User: How does this nanobody sit on its target, archaeal RNase P component 2?

Starting design: QLQLVESGGGLVQAGGSMRLSCAASRNSSIVSMGWHRQAPGKQRELVAKIADDRTLYADSVKGRFTISRDNTKNTVYLQMNSLKVEDTAVYYCAARDEDTLGKYWGQGTQVTVSS

Target: MKKIKRHRYIYFEVSYVEDSLFCTHPELIQTIQKQTYKLYSKSTKELGLWVIYFDGTIGILKCYHKEKENVIKLLQSLTKIGIKTVIITTYKTSGTIQGISKKKLNYTH

Predicted complex (target, then binder):
Amino acid sequence: MKKIKRHRYIYFEVSYVEDSLFCTHPELIQTIQKQTYKLYSKSTKELGLWVIYFDGTIGILKCYHKEKENVIKLLQSLTKIGIKTVIITTYKTSGTIQGISKKKLNYTH
Amino acid sequence: QLQLVESGGGLVQAGGSMRLSCAASRNSSIVSMGWHRQAPGKQRELVAKIADDRTLYADSVKGRFTISRDNTKNTVYLQMNSLKVEDTAVYYCAARDEDTLGKYWGQGTQVTVSS
């Protein structure tokens, strides 16, 4: 019987030096792909890593359950996205996207 | 649940220094702390943020302001040097809680820089 691959959803925030200079969704993806290879010699596909939502500041991604700590470490290691200096803060993980409350997203501002 | 208490604001001459403090009512589950400011007629803007040992500063304050965090007291500080009239604002402490994903704000402290 084949092993069932479970996922975790990670809520994260990107903080910038300038409030008006946000990175794009493609810039974030490219940066994550490069950092995944740099840290782990793996593709994002091997971590089950997908950026589900990103509006320039708030994001949600998923990954395989067992890769959770590796992906958190990866996100926190990012100091730049493109030319933009950033800090990425990660929050509680969830097994479903509904586990990330709309009420909590409303508090981000 | 989480309360932030700011102190240290007031009146200071241009070129002077001031230190703001912000204490959190509990010292667990806070992933980041920081300072924002709002001048009259302007939007609130980030001044400085600290998460673990990582710091981020607005360009307008780099080299003049230093954010730090006391590991034993869950308190964040903002050391403000070489103050300018443009730094006049209400300064707000902010914190992010790991458990609630909520952003918490203090009530603000007025900083007034006179020429």
């Amino acid at each position: 019987m084949k092993k069932i691959k479970r996922h975790r959803y990670i809520y994260f925030e990107v903080s910038y030096v300038e409030d008006s200079l946000f990175c794009t969704h493609p810039e974030l993806i490219q940066t994550i792909q490069k950092q995944t290879y740099k840290l782990y010699s793996k593709s994002t596909k091997e971590l089950g890593l997908w950026v589900i939502y990103f509006d320039g500041t708030i994001g949600i991604l998923k990954c395989y359950h067992k890769e959770k700590e590796n992906v958190i470490k990866l996100l926190q290691s990012l100091t730049k996205i493109g030319i933009k200096t950033v800090i990425i803060t990660t929050y509680k993980t969830s097994g479903t996207i509904q586990g990330i409350s709309k009420k909590k997203l409303n508090y981000t501002h | 649940q989480l309360q932030l208490v700011e102190s240290g604001g007031g009146l200071v001459q241009a070129g002077g220094s001031m230190r703001l403090s912000c204490a959190a009512s509990r010292n667990s589950s806070i992933v980041s702390m920081g300072w924002h400011r709002q001048a009259p007629g302007k939007q609130r803007e980030l001044v400085a943020k600290i998460a673990d040992d990582r710091t981020l500063y607005a360009d307008s304050v780099k080299g003049r302001f230093t954010i730090s965090r006391d590991n034993t007291k869950n308190t964040v500080y903002l050391q403000m040097n070489s103050l300018k009239v443009e730094d006049t604002a209400v300064y707000y402490c902010a914190a992010r809680d790991e458990d609630t994903l909520g952003k918490y704000w203090g009530q603000g402290t007025q900083v007034t820089v006179s020429s």

Model: It lies across the target's strands. In CDR2, Leu56 nestles among target Ser15, Tyr16, Val17, Thr85 and Ile87, Arg54 hydrogen-bonds to the target backbone, and Lys49 pairs with target Glu13. Binder Val31 in CDR1 joins Arg96 and Leu101 in CDR3 around target Tyr91. Numbering is sequential along each chain. All structures and effects here come from comparing computed models, not from measurement.

User: Is Arg96Thr/Leu101Gln an improvement over the starting binder?

Model: Arg96 forms a salt bridge with target Glu13 and rests on Tyr91, while Leu101 lies against target Tyr11, Tyr91 and Lys104. The prediction is a step backward. The design finds no reliable placement, perhaps because it gives up a charge pair and a hydrophobic contact together.

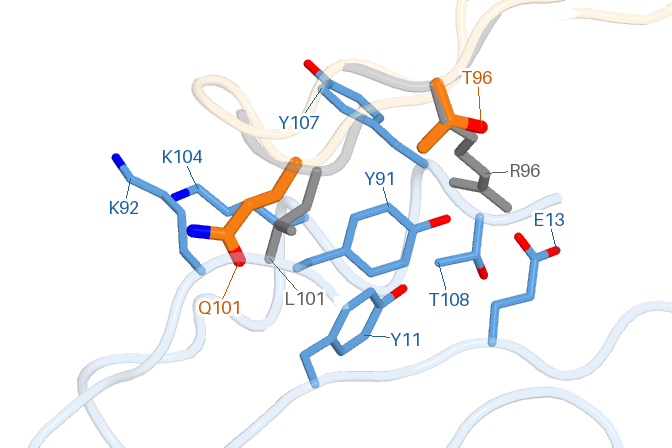
Arg96Thr/Leu101Gln overlaid on the earlier pose, with old side chains gray, new ones orange and target residues, including Tyr11, Glu13 and Tyr91, blue. Throughout, dashed lines are the polar contacts of just the one model drawn; the text counts only contacts that most of the models share.

User: Does Tyr57Asn/Leu101Val weaken binding?

Model: Tyr57 only grazes target Val17, while Leu101 meets target Tyr11, Tyr91 and Lys104. Predicted binding looks unaffected, so the starting design stays. Asn57 still grazes Val17, Val101 keeps just a faint touch on Tyr91, and binder Arg96 now presses against target Glu13. Leucine's full reach seems dispensable here.

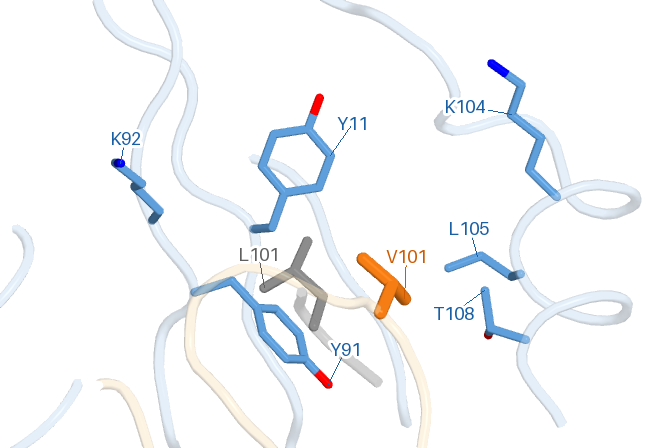
Leu101Val beside target Tyr11, Tyr91 and Lys104.

User: What would you expect from Arg54Phe/Thr100Trp?

Model: Arg54 hydrogen-bonds to the backbone of target Gln76 and Ile88 and leans on Gln76 and Ile87; Thr100 has no steady partner. Expect much weaker binding. No dependable pose emerges. Phenylalanine cannot donate those hydrogen bonds, a plausible cause, though the bulky tryptophan may contribute.

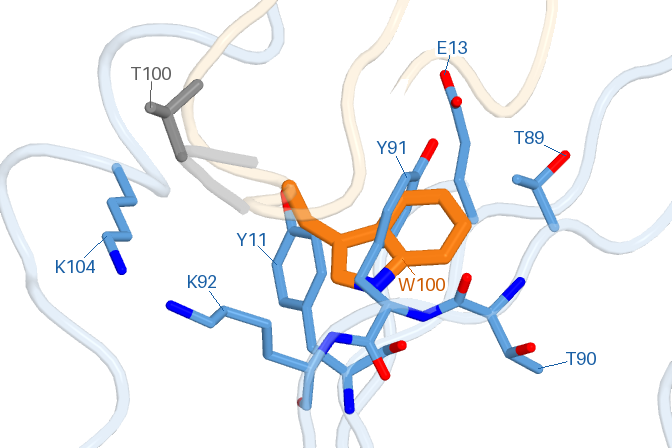
Thr100Trp overlaid on the earlier pose near target Tyr11, Tyr91 and Lys92.

User: What's the likely effect of Tyr57Phe/Arg96Val/Gly102Met?

Model: Tyr57 brushes target Val17, Arg96 engages target Glu13 and Tyr91, and Gly102 makes no lasting contact. A loss in binding is predicted, with the nanobody's position uncertain. Valine cannot replace the salt bridge, which may matter more than the modest change at 57, but the three effects cannot be separated.

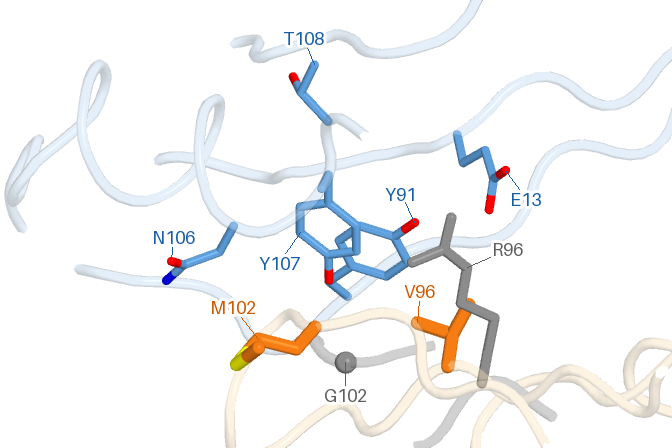
Arg96Val/Gly102Met near target Glu13, Tyr91 and Tyr107.

User: Gain, loss or no change from Ala51Gly/Ala58Met/Asp99Glu?

Model: The old residues lightly touch target Ile87, Val17 and Lys92, respectively. A predicted loss, with no settled pose. Such faint contacts don't explain it, although glycine could loosen CDR2 or methionine could crowd its surroundings.

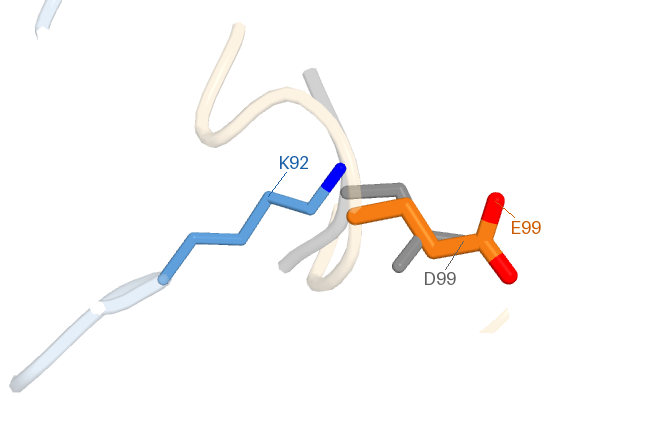
Asp99Glu overlaid on the earlier pose beside target Lys92.

User: Tell me whether Arg96His/Asp97Ala/Leu101Asn gains or loses affinity.

Model: All three old residues meet target Tyr91, Asp97 only faintly; Arg96 also pairs with target Glu13, and Leu101 reaches target Tyr11 and Lys104. The design is predicted to lose affinity, and its contacts are unresolved. Histidine is shorter than arginine and mostly neutral, so it probably cannot maintain the salt bridge, while asparagine offers the aromatic rings little hydrophobic surface.

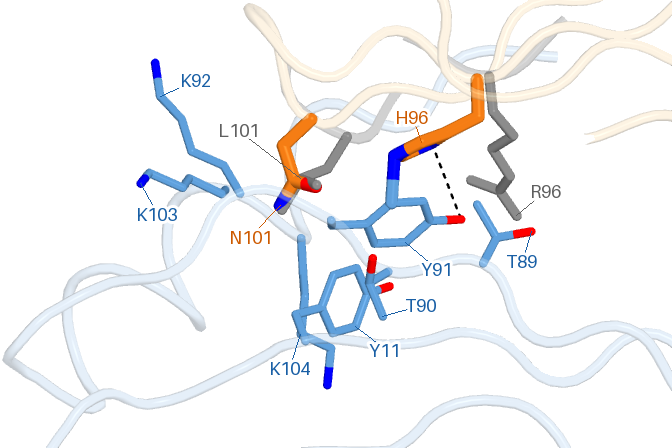
Arg96His/Leu101Asn near target Tyr11, Tyr91 and Lys104.

User: Does Tyr57Arg/Lys103Ser improve on the best design so far?

Model: Tyr57 skims target Val17, and binder Lys103 has no stable contact. The prediction is on par, so the starting design remains. Arg57 skims Val17 too, and Ser103 just reaches target Thr108. Position 57 seems to accept very different side chains, probably because it is peripheral.

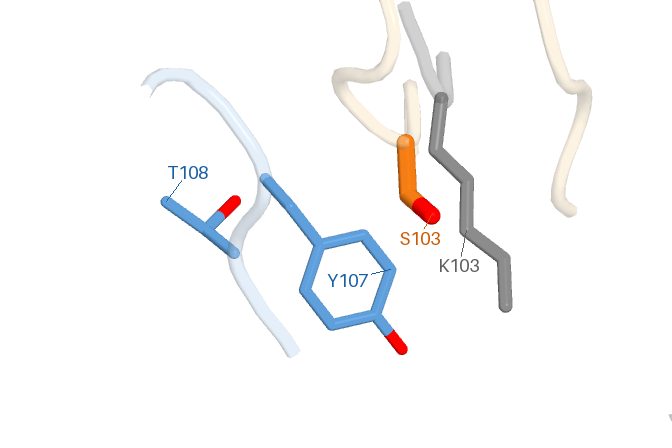
Lys103Ser beside target Tyr107 and Thr108.

User: Does Thr55Ile/Tyr57Met/Thr100Gln weaken binding?

Model: Thr55 and Tyr57 make glancing contact with target Ile87 and Val17, respectively, and Thr100 holds nothing steadily. Predicted binding strengthens, making this the best design so far, and all three changes carry forward. Ile55 and Met57 keep the same light contacts, while Gln100 brushes target Tyr91. Nonpolar side chains may suit the surface around Ile87 and Val17, but the contacts don't clearly explain the gain.

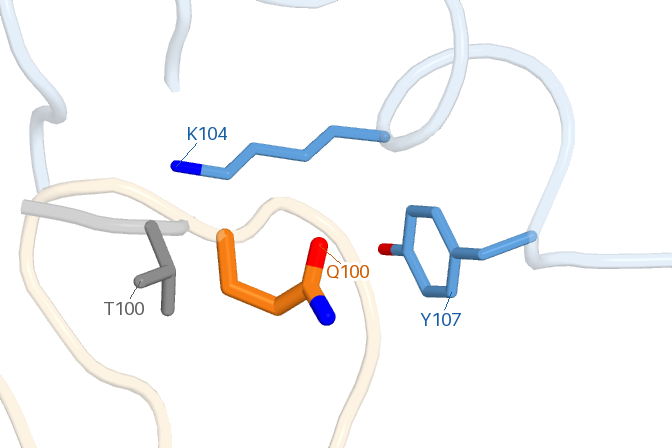
Thr100Gln near target Lys104 and Tyr107.

User: What should I expect if Ala58Asn/Arg96Ile is applied to that design?

Model: Ala58 grazes target Val17. Arg96 pairs with target Glu13 and here both rests on and hydrogen-bonds to Tyr91. Expect weaker binding, likely. The model cannot place this design reliably. Isoleucine supplies neither charge nor hydrogen bonds, suggesting that hydrophobic bulk is not enough at 96, though Asn58 may share the blame.

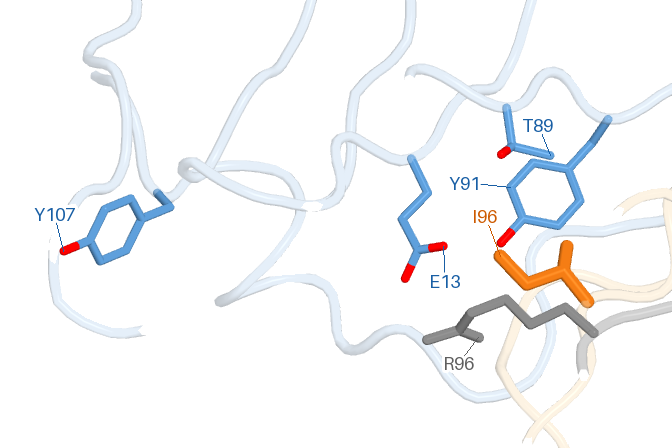
Arg96Ile near target Glu13, Thr89 and Tyr91.

User: What is Arg54Lys/Leu56Asp likely to do?

Model: Arg54 bonds to the backbone of target Gln76 and Ile88, and Leu56 fills the patch around target Tyr16, Val17 and Ile87. A large loss in binding is predicted, with no trustworthy pose. Burying aspartate's charge against that largely nonpolar patch is probably costly. Lysine keeps the positive charge at 54 but may not span both backbone sites as arginine does.

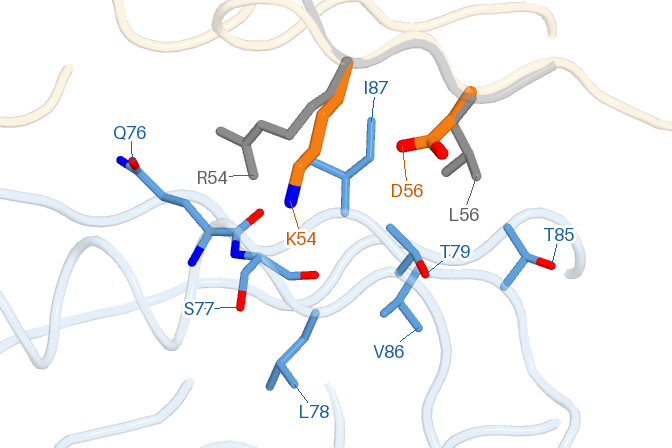
Arg54Lys/Leu56Asp overlaid on the earlier pose near target Gln76, Thr85 and Ile87.

User: Leu56Val/Glu98Trp: gain, loss or no change?

Model: Leu56 occupies that same patch, while Glu98 lies against target Lys92 and shares a backbone-to-backbone hydrogen bond with it. A large computed loss. The binding arrangement is left undefined. Valine may be too short to fill leucine's place, or tryptophan too large for CDR3 to keep its fit.

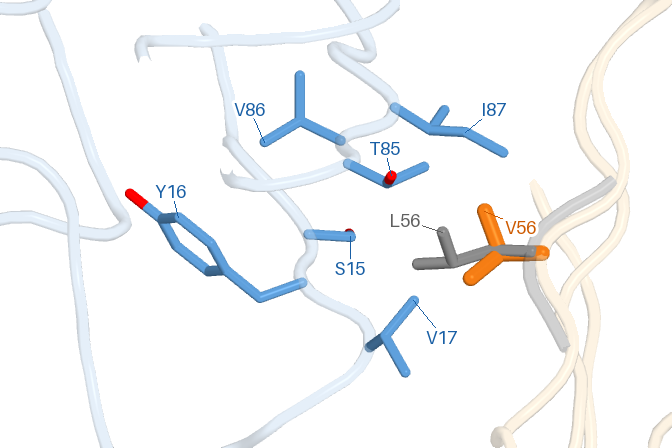
Leu56Val overlaid on the earlier pose among target Ser15, Tyr16, Val17 and Ile87.

User: Tell me whether affinity rises or falls with Val31Tyr/Asp99Gln/Gly102Tyr.

Model: Val31 rests on target Tyr91, Asp99 now forms a salt bridge with target Lys92, and Gly102 skims target Tyr107 and Thr108. Predicted affinity falls sharply, and no convincing pose remains. Two large rings replacing small residues could crowd the interface, and glutamine forfeits the charge pair.

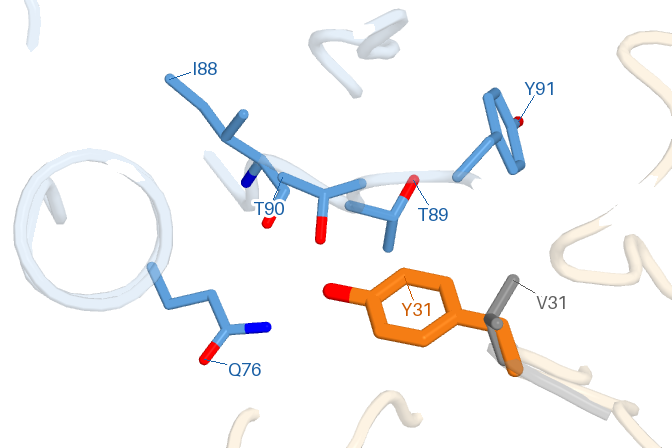
Val31Tyr overlaid on the earlier pose near target Thr89, Thr90 and Tyr91.

User: Is Leu56Met/Leu101Tyr an improvement over the best design so far?

Model: Leu56 contacts target Ser15, Tyr16, Val17, Thr85 and Ile87; Leu101 currently meets target Tyr11, Tyr91 and Leu105. No, it's modelled as a step backward. Met56 keeps most of its patch, trading target Thr85 for Val86, but Tyr101 has no steady contact. The ring may not fit where leucine does, although methionine's flexibility could also carry a cost.

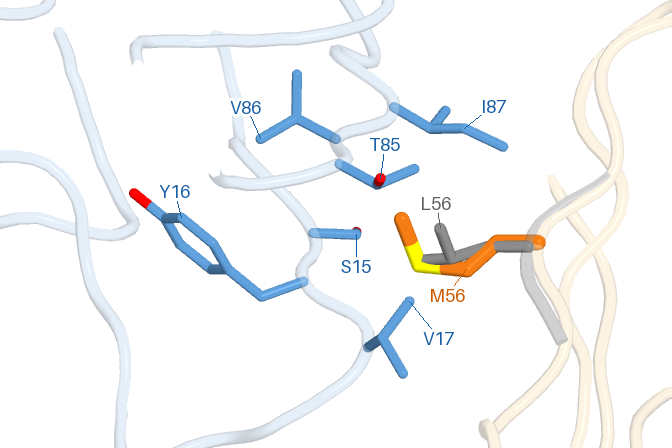
Leu56Met among target Ser15, Tyr16, Val17, Val86 and Ile87.

User: Does Val31Pro/Lys103Arg weaken binding?

Model: Val31 sits against target Tyr91, and binder Lys103 now just reaches target Glu13 and Tyr107. No, it is predicted to strengthen binding, and both changes are kept. Pro31 stays on Tyr91, Arg103 forms a salt bridge with Glu13, and binder Glu98 also settles against Tyr91. The added charge pair is a plausible reason, and proline may stiffen CDR1, but neither change is tested alone.

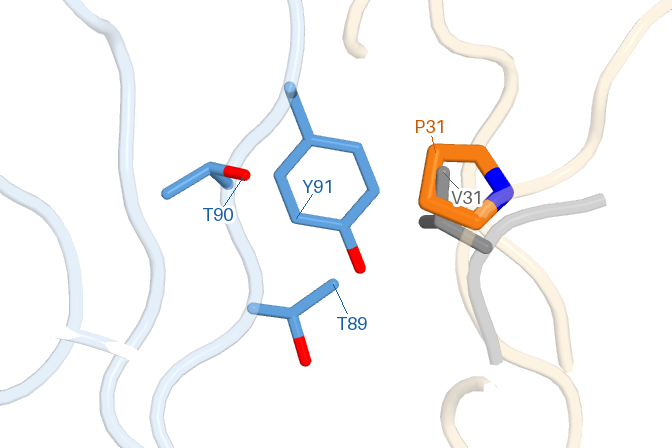
Val31Pro beside target Thr89, Thr90 and Tyr91.

User: What would you expect from adding Arg54Met/Arg96His?

Model: Arg54 leans on target Gln76 and bonds to the backbone of target Ile88, while Arg96 holds target Glu13 and Tyr91. Expect far weaker binding. With no reliable pose, the reason is an inference: methionine cannot donate the hydrogen bond, and histidine is a poor partner for glutamate. Having Arg103 in the binder apparently does not compensate.

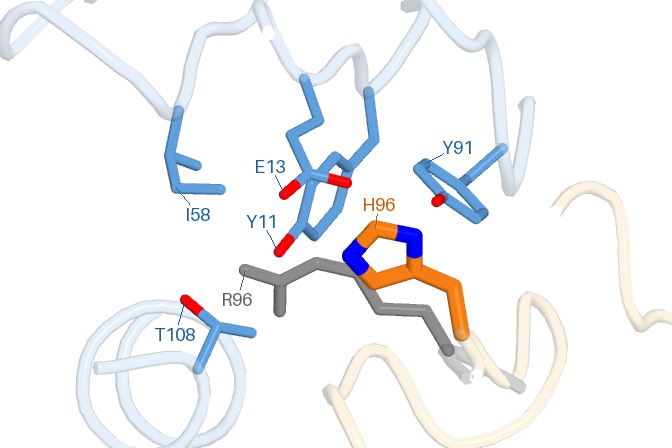
Arg96His overlaid on the earlier pose near target Tyr11, Glu13 and Tyr91.

User: What's the likely effect of Pro31Tyr/Arg54Lys?

Model: Pro31 touches target Tyr91, and Arg54 engages target Gln76 and Ile88. A large loss is predicted, again without a clear placement. Both substitutions appear in earlier designs that fare badly, which fits crowding at 31 and a need for arginine's shape at 54, without proving either.

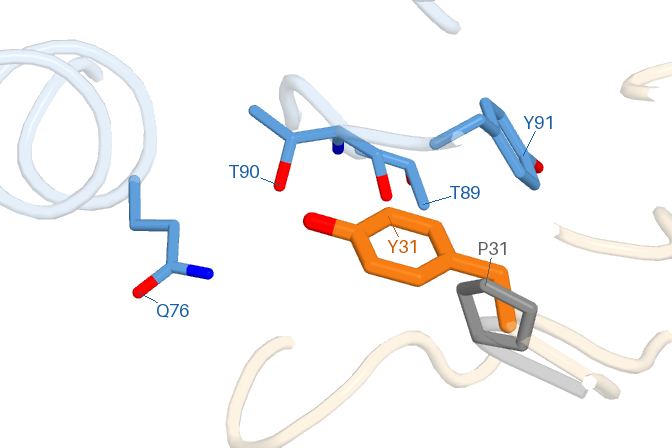
Pro31Tyr overlaid on the earlier pose near target Gln76, Thr89 and Tyr91.

User: Gain, loss or no change from Glu98Val/Gln100Thr?

Model: Glu98 lies against target Tyr91, while Gln100 has no consistent partner. A predicted gain, so both changes stay. Val98 keeps the Tyr91 contact, and Thr100, the starting residue restored, still holds nothing steadily. A compact nonpolar side chain may suit the aromatic ring better than glutamate does, though the gain belongs to the pair.

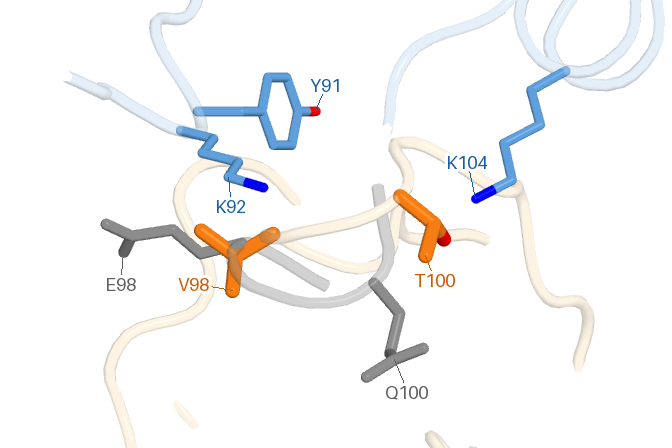
Glu98Val/Gln100Thr near target Tyr91, Lys92 and Lys104.

User: Which design is best overall?

Model: The one carrying Val31Pro/Thr55Ile/Tyr57Met/Glu98Val/Lys103Arg. Its predicted binding is far better than the starting design's, with moderate confidence in the modelled interface.

Final design: QLQLVESGGGLVQAGGSMRLSCAASRNSSIPSMGWHRQAPGKQRELVAKIADDRILMADSVKGRFTISRDNTKNTVYLQMNSLKVEDTAVYYCAARDVDTLGRYWGQGTQVTVSS

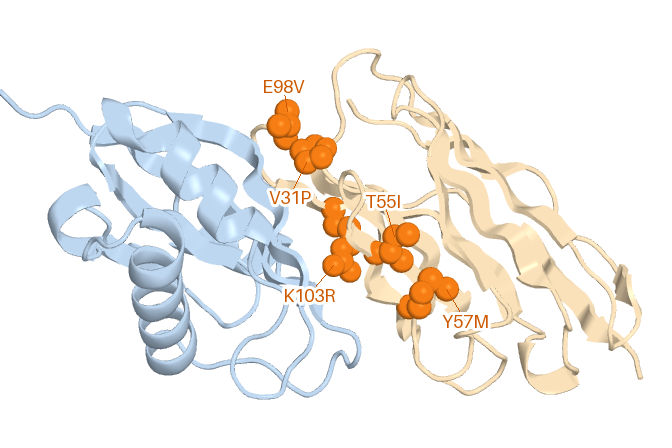
The final complex, with the target pale blue, the binder pale orange and side chains that differ from the start as orange spheres.

User: So what does this target want from a binder?

Model: The predictions favor positive side chains around target Glu13, supplied by binder Lys49, Arg96 and Arg103. Around target Tyr91 they favor modestly sized nonpolar residues: binder Pro31, Val98 and Leu101, with valine apparently tolerated at 101. In CDR2 they favor Leu56 on the patch around target Val17 and Ile87, and Arg54 donating a hydrogen bond to the backbone of target Ile88. Binder position 57 is comparatively permissive.

They disfavor replacing the binder's Arg54, Leu56 or Arg96, even with similar residues, as well as large rings at 31, 98 or 101 and polar amides at 101. Because every design combines changes, these preferences are inferred from the overall pattern, and those seen repeatedly, especially the arginines at 54 and 96, are the best supported.